# A helical minibinder against a Knr4/Smi1-like domain

A tryptophan on a β-strand marked the binding site of the target, a Knr4/Smi1-like domain-containing protein from Alphaproteobacteria. The binder was a 71-residue minibinder. All structures and binding effects described here were predicted from computer models of the interface, and none was measured.

Target sequence: MTYEYLKQFIPGGSEVNDNWFLPLKSEEIVTAEQKLGVNFPSQLRSFYQEIGFGMLRSPEIPPAGYEFYNNNEILPPLVVAHFSKEIIRFRTETIEGPAECEDHWMSNATLEMLEPGDLPFFEIGDSSRFLIMRPASHDPNAVWTPSHIKIEDSFERFIWRLYYESPWFYDDIIEAHYNKSRLS

Starting binder: KRKWSREEKFKIFKVFFRLAYIVASSDFDDDPDDYLEYVERVLEAIGKQDPELFEELLDFFDNYFPDFFDF

Co-folded model of the target and the binder:
């Protein structure tokens, strides 16, 4: 099993603030794919099947004032489907600020960078900043920023590095694209 | 199986608040049944792991989304 090392966290780890995942039924994955009109990239689909969705933390302790930075979420498939429809609505409707129904978690700055077909599957901390996959691209299992800079060639490797190493590889990319930390 | 910590409970509440907000907004996708069945199944899984948190989540839905499971 590709994600065997994460099964110990279903439904939660043995320690406080450990990783946790909730399992999914195949029907929930299929329903989300039907709403999307495409299948999830194979490595993400396998993650949903083998593990589910939830919170993936890296082993590094975040600095004071950044405690939420390590609370990353692998979004459930129906939320991914909903967010992907919000991208289409944002691109096809004249709107200012949040959608008129105010039914979104992505910032307008993020939505402005995204294109139809982008799959926001991962929230970076509790920040409303997302990473995406692009199932129609030549690299459907790669992980990208909303501005389409590739951060990892493979979702499997992205998950492995986040768990075993450090979030610093995506912190550098976040700095380059969101530019929020230069004030600290 | 261990019960979830207070911090883990707050993270789970974030997930359910997001799902409940999506359902309650009745966005352009007018079929809430897919989301409701999903939420009910996840609540069932939580109830097996942490029955106290399950009751807290049911209270949350009763107080802030009273018709959440009634469509």
């Amino acid at each position: 099993m590709t994600y065997e090392y994460l099964k110990q966290f279903i439904p939660g780890g043995s320690e406080v603030n450990d990783n946790w995942f909730l399992p999914l039924k195949s029907e929930e994955i299929v329903t989300a794919e039907q709403k999307l009109g495409v299948n999830f990239p194979s490595q993400l689909r396998s993650f949903y099947q083998e593990i589910g969705f939830g919170m993936l933390r890296s082993p590094e302790i975040p600095p004071a004032g950044y405690e939420f930075y390590n609370n990353n979420e692998i979004l459930p498939p129906l939320v991914v489907a909903h967010f992907s429809k919000e991208i289409i609505r944002f691109r096809t409707e004249t709107i200012e600020g949040p959608a008129e129904c105010e039914d979104h978690w992505m910032s307008n700055a993020t939505l402005e960078m995204l294109e139809p077909g982008d799959l926001p599957f991962f929230e970076i901390g509790d920040s409303s900043r997302f990473l995406i996959m692009r199932p129609a691209s030549h690299d459907p299992n790669a992980v990208w920023t909303p501005s389409h800079i590739k951060i990892e060639d493979s979702f499997e490797r992205f998950i492995w590095r986040l768990y075993y190493e450090s979030p610093w590889f995506y912190d550098d990319i976040i700095e380059a694209h969101y530019n929020k930390s230069r004030l600290s | 199986k261990r019960k979830w910590s207070r911090e883990e409970k707050f993270k789970i509440f974030k997930v359910f608040f997001r799902l409940a907000y999506i359902v309650a907004s009745s966005d352009f996708d007018d079929d809430p049944d897919d989301y409701l069945e999903y939420v009910e199944r996840v609540l069932e899984a939580i109830g097996k792991q942490d029955p106290e948190l399950f009751e807290e989540l049911l209270d949350f839905f009763d107080n802030y989304f009273p018709d959440f499971f009634d469509f």

The binder's first helix ran past target Trp20, Glu73, Asp126 and Trp105. Its second helix lay against target Leu24, Glu28, Phe53 and Leu78.

## 1. Alanine at binder position 38

The model suggested that alanine in place of Tyr38 did not appreciably affect recognition of the target. On the second helix, tyrosine had rested against target Leu24, Glu28, Pro76 and Leu78, whereas alanine only grazed Glu28 and Leu78. New contacts elsewhere may have compensated. The starting design was kept.

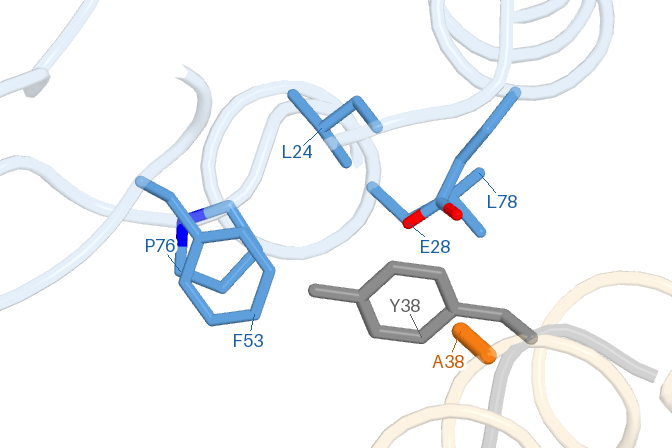
Alanine (orange) in place of binder Tyr38 (gray), with target Leu24, Glu28, Phe53, Pro76 and Leu78 in blue. These views use one predicted model apiece and draw its polar contacts as dashes; the text follows the consensus of the predictions, so the two can differ.

## 2. Phenylalanine at binder position 38

Phenylalanine in place of Tyr38 made the binder far superior in predicted binding, and it was carried forward. The ring kept tyrosine's partners and also reached target Phe53. Burying a hydroxyl in this largely nonpolar pocket had probably offset the ring's benefit, which would also explain why alanine matched tyrosine.

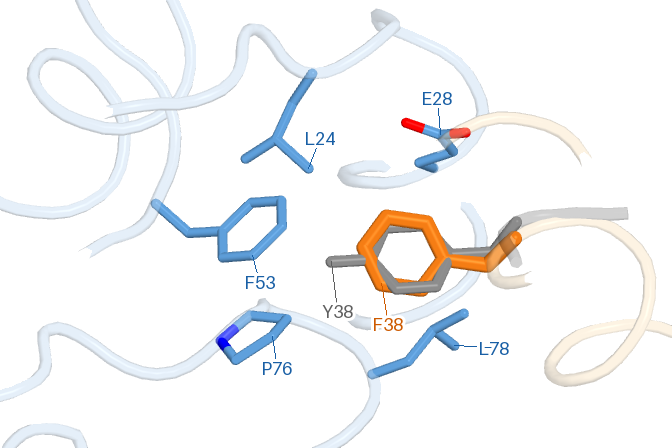
Phenylalanine in place of Tyr38, among target Leu24, Phe53, Pro76 and Leu78.

## 3. Binder positions 19, 27 and 41

With tyrosine in place of Leu19, glutamate in place of Asp27 and tyrosine in place of Arg41, computed affinity declined. Leu19 had touched target Val79; in a shifted pose, its replacement also reached Phe53, Leu75 and Pro76 and hydrogen-bonded to Glu73. However, binder positions 27 and 41 lost their salt bridges to target Arg89 and Glu28, respectively, perhaps outweighing that gain.

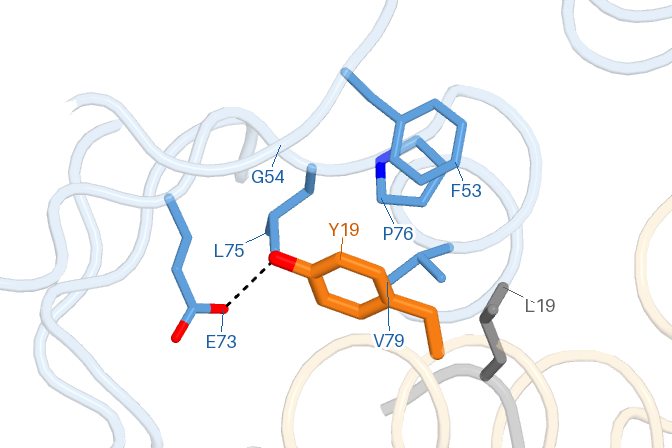
Tyrosine in place of Leu19 near target Phe53, Glu73 and Val79, with the old binder laid onto the new pose.

## 4. Tyrosine at binder position 41

With only tyrosine in place of Arg41, the binder's hold was expected to loosen. The hydrogen bond to the backbone of target Pro23 survived, but the Glu28 salt bridge and Lys25 contact disappeared, and the binder shifted. Arginine's charge and reach apparently suited this spot.

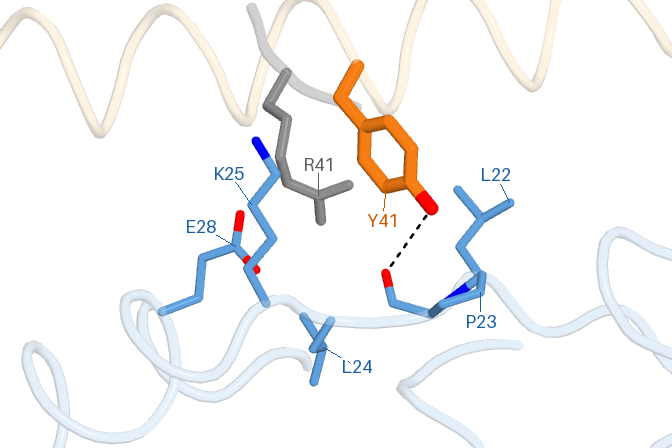
Tyrosine in place of Arg41, beside target Pro23, Lys25 and Glu28.

## 5. Binder positions 2, 14 and 21

The variant with isoleucine in place of Arg2, arginine in place of Lys14 and phenylalanine in place of Tyr21 was predicted to bind about as well as the best design so far. Ile2 let go of target Gly12 and Gly13, while Arg14 preserved the salt bridges to target Glu123 and Asp126. Phe21 added target Asp103 and His104 to its Trp105 contact. Gains and losses may have cancelled, and none of the substitutions was kept.

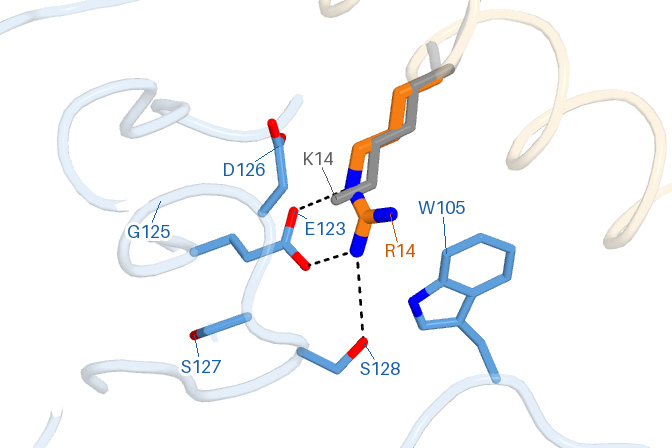
Arginine in place of Lys14, near target Glu123, Asp126 and Ser128.

## 6. Binder positions 18, 38 and 42

Lysine in place of Arg18, arginine in place of Phe38 and isoleucine in place of Val42 brought a large loss in predicted affinity. The model could not place the binder reliably. A charge in the nonpolar pocket around Phe38 was a plausible cause, although disturbing Arg18's salt bridges to target Glu73 and Glu123, or Val42's fit against target Phe53, could have contributed.

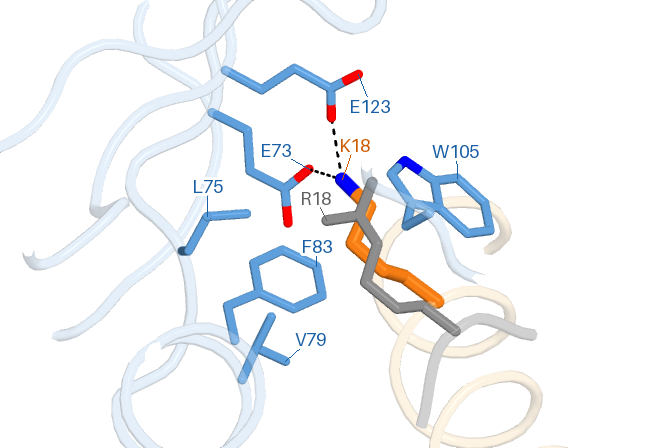
Lysine in place of Arg18, with target Glu73, Trp105 and Glu123.

## 7. Binder positions 8, 10 and 11

The model suggested that glutamine in place of Glu8, alanine in place of Phe10 and aspartate in place of Lys11 enhanced recognition. All three first-helix substitutions were carried forward.

Glu8 had sat near the like charge of target Asp18, whereas neutral glutamine hydrogen-bonded to that residue's backbone. Asp11 exchanged lysine's salt bridge to target Asp126 for one to Arg57, and hydrogen-bonded to Trp20 and Asn71. Ala10 gave up only a glancing contact with target Asp126. Better charge matching probably helped, but no substitution could be credited individually.

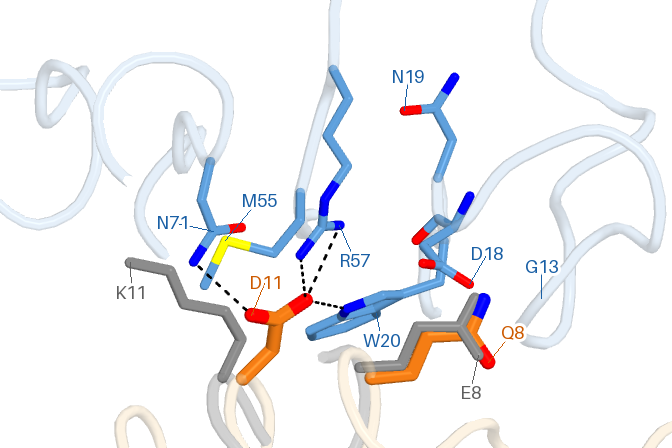
Aspartate in place of Lys11 and glutamine in place of Glu8, near target Asp18, Trp20, Arg57 and Asn71.

## 8. Leucine at binder position 12

Leucine in place of Ile12 left predicted binding on par with the best design so far. Both isomers lay against target Trp20, whose broad ring seemed to accept either shape. Isoleucine stayed.

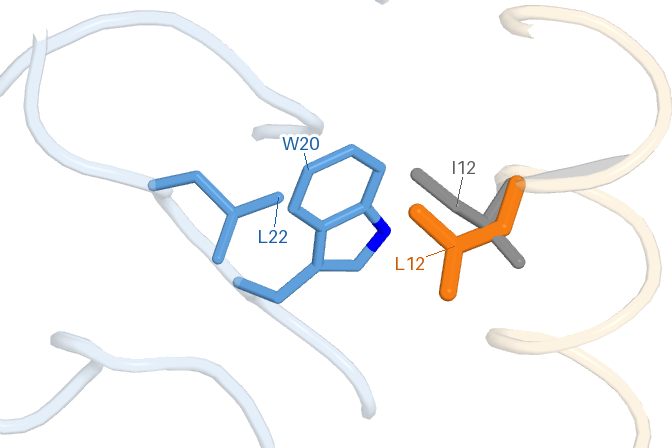
Leucine in place of Ile12, beside target Trp20 and Leu22.

## 9. Glutamate at binder position 24

For the variant with glutamate in place of Ala24, computed affinity held steady. Neither residue made a lasting contact with the target from this first-helix position, so the charge presumably had little to act on. Alanine stayed.

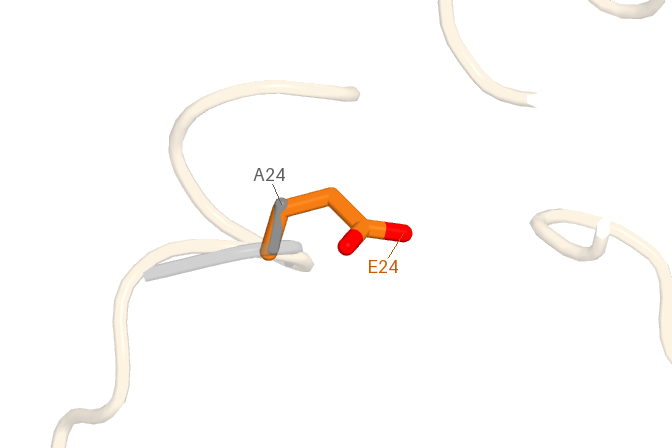
Glutamate in place of Ala24, with no target residue near enough to draw.

## 10. Binder positions 22, 41 and 49

Given serine in place of Ile22 and tyrosine in place of both Arg41 and Gln49, the binder's hold was expected to loosen greatly. Ser22 still touched target His82 but lost Val79, and Tyr41 again forfeited the salt bridge to target Glu28. Position 49 stayed against target Pro11. Tyr41 had already been unfavorable alone, and the small, polar serine may have added to the cost.

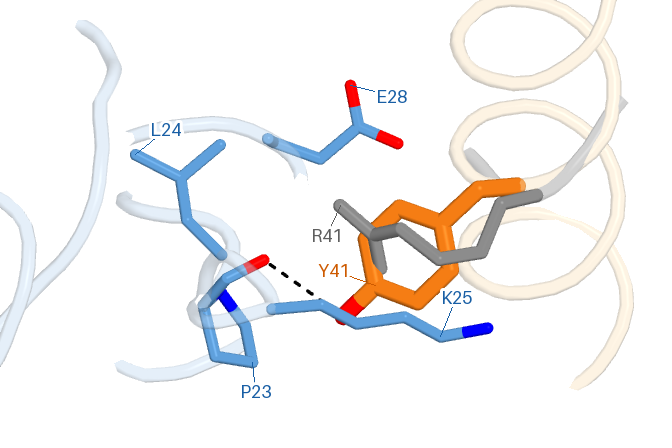
Tyrosine in place of Arg41, with target Pro23, Leu24, Lys25 and Glu28.

## 11. Binder positions 8, 12 and 38

The variant with lysine in place of Gln8, aspartate in place of Ile12 and valine in place of Phe38 was modelled as a far worse binder. No dependable bound arrangement emerged. Judging from the earlier contacts, aspartate would have pressed a charge against target Trp20, and valine may have underfilled the pocket beside target Phe53.

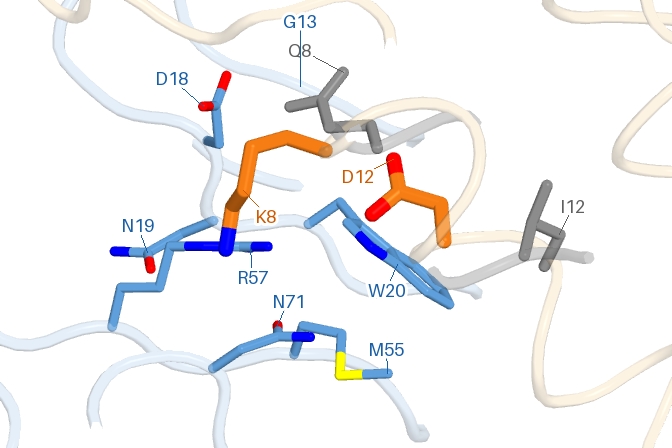
Lysine in place of Gln8 and aspartate in place of Ile12, laid onto the earlier pose near target Asp18 and Trp20.

## 12. Leucine at binder position 49

Leucine in place of Gln49 produced essentially no change in predicted affinity and was not kept. Either side chain leaned on target Pro11 from the second helix, suggesting a contact indifferent to polarity.

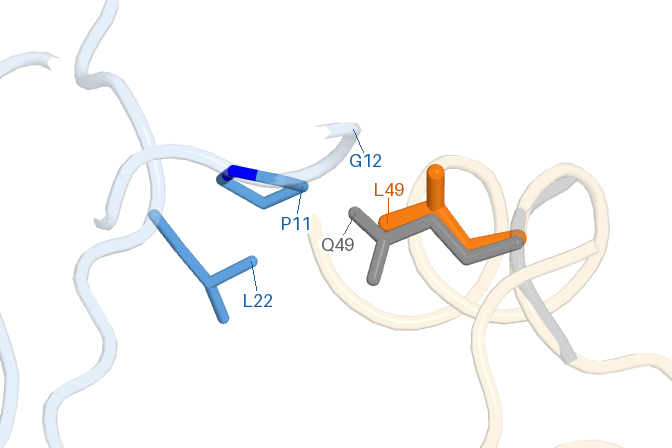
Leucine in place of Gln49, near target Pro11, Gly12 and Leu22.

## 13. Binder positions 8, 22 and 30

The model suggested that serine in place of Gln8, valine in place of Ile22 and tryptophan in place of Asp30 severely hindered recognition. Ser8 hydrogen-bonded to target Asp18 but no longer reached Trp20, and Val22 fell short of target Val79. In the binder's loop, Trp30 touched target Lys35 and Lys85 without aspartate's salt bridges. Any of these losses could have mattered.

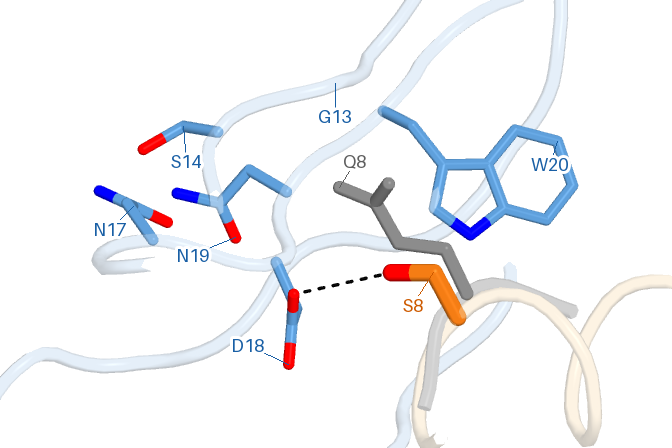
Serine in place of Gln8, beside target Asp18 and Trp20.

## 14. Glutamine at binder position 19

Glutamine in place of Leu19 made predicted binding far inferior to that of the best design so far. Glutamine still touched target Val79 and added Pro76, while binder Lys14 lost its salt bridge to target Glu123. The amide probably shed water without finding hydrogen-bond partners on this nonpolar patch.

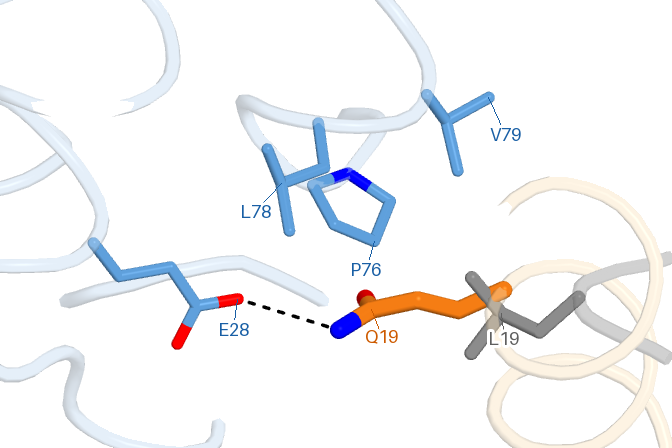
Glutamine in place of Leu19, near target Pro76, Leu78 and Val79.

## 15. Binder positions 11, 41 and 49

With tryptophan in place of both Asp11 and Arg41, and isoleucine in place of Gln49, computed affinity declined. Trp11 spread over target Trp20, Leu22, Phe53, Gly54 and Met55 and hydrogen-bonded to Glu73, while Ile49 remained on target Pro11. The salt bridges to target Arg57 and Glu28 were gone, and broader packing apparently did not repay them.

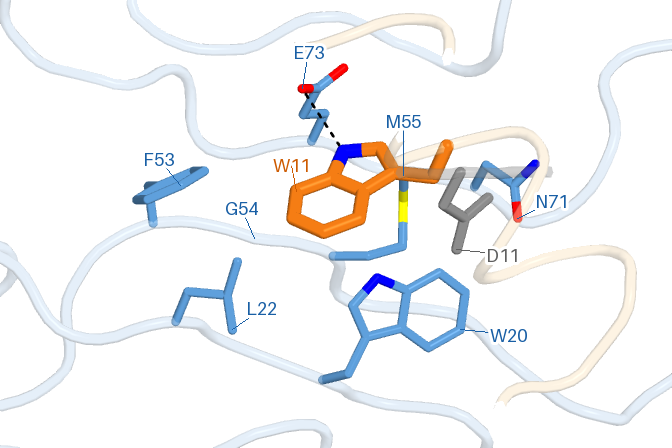
Tryptophan in place of Asp11, among target Trp20, Phe53, Met55 and Glu73.

## 16. Serine at binder position 2

With serine in place of Arg2, the binder's grip was expected to hold. Arginine had hydrogen-bonded to the backbone of target Gly13 and touched Ser14, whereas serine found no stable partner. These contacts near the binder's terminus seemed dispensable, though arginine was retained.

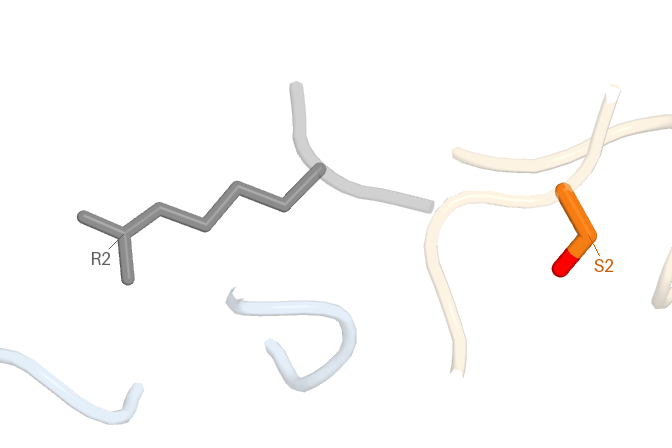
Serine in place of Arg2, with the old binder laid onto the new pose and no target residue close enough to draw.

## 17. Isoleucine at binder position 18

The variant with isoleucine in place of Arg18 was modelled as about as good a binder as the best design so far. Isoleucine lost the salt bridge to target Glu73 but still met Val79, Phe83 and Trp105. Nonpolar contact may therefore have been enough here. The substitution was not kept.

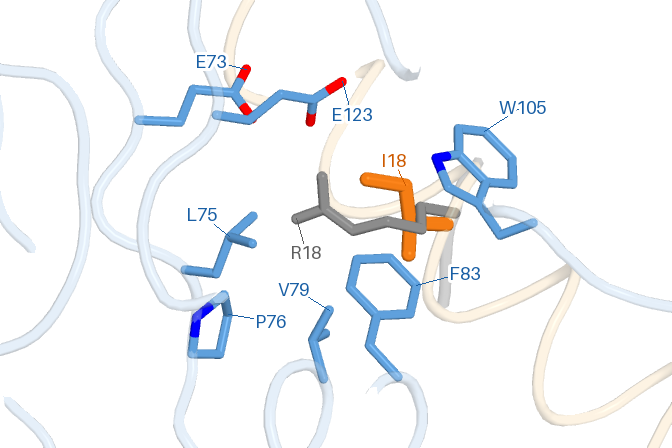
Isoleucine in place of Arg18, near target Glu73, Val79, Phe83 and Trp105.

## The resulting design

The best design overall was variant 7, predicted to bind far better than the start. It carried Gln8, Ala10, Asp11 and Phe38.

Final binder: KRKWSREQKADIFKVFFRLAYIVASSDFDDDPDDYLEFVERVLEAIGKQDPELFEELLDFFDNYFPDFFDF

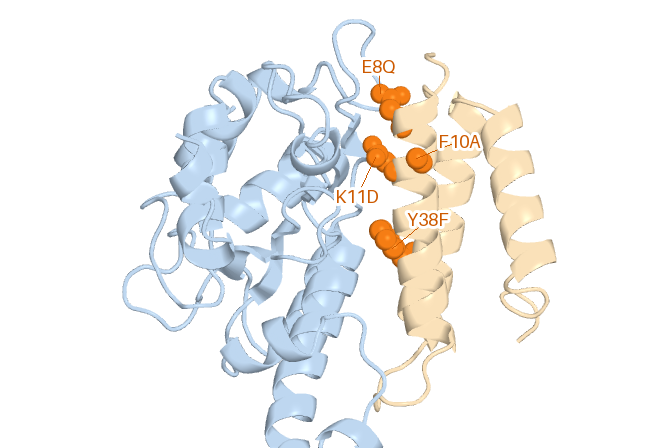
The final complex, with the target pale blue, the binder pale orange and the substituted side chains as orange spheres.

The predictions favored a nonpolar core on the binder: phenylalanine at 38 among target Leu24, Phe53, Pro76 and Leu78, leucine at 19 against target Val79, and isoleucine or leucine at 12 against target Trp20. Beside that core, they favored arginine at 41 facing target Glu28.

Evidence from combined substitutions also pointed to isoleucine at binder position 22, glutamine at 8 beside target Asp18, and aspartate at 11 facing target Arg57. Lysine or arginine at 14 paired with target Glu123 and Asp126. Binder positions 2, 18, 24 and 49 tolerated the single substitutions tried.

The predictions argued against polar groups at binder positions 19 and 38 and, less certainly, against a charge at 12 or a smaller side chain at 22. They also disfavored trading salt bridges for aromatic bulk, most clearly at position 41.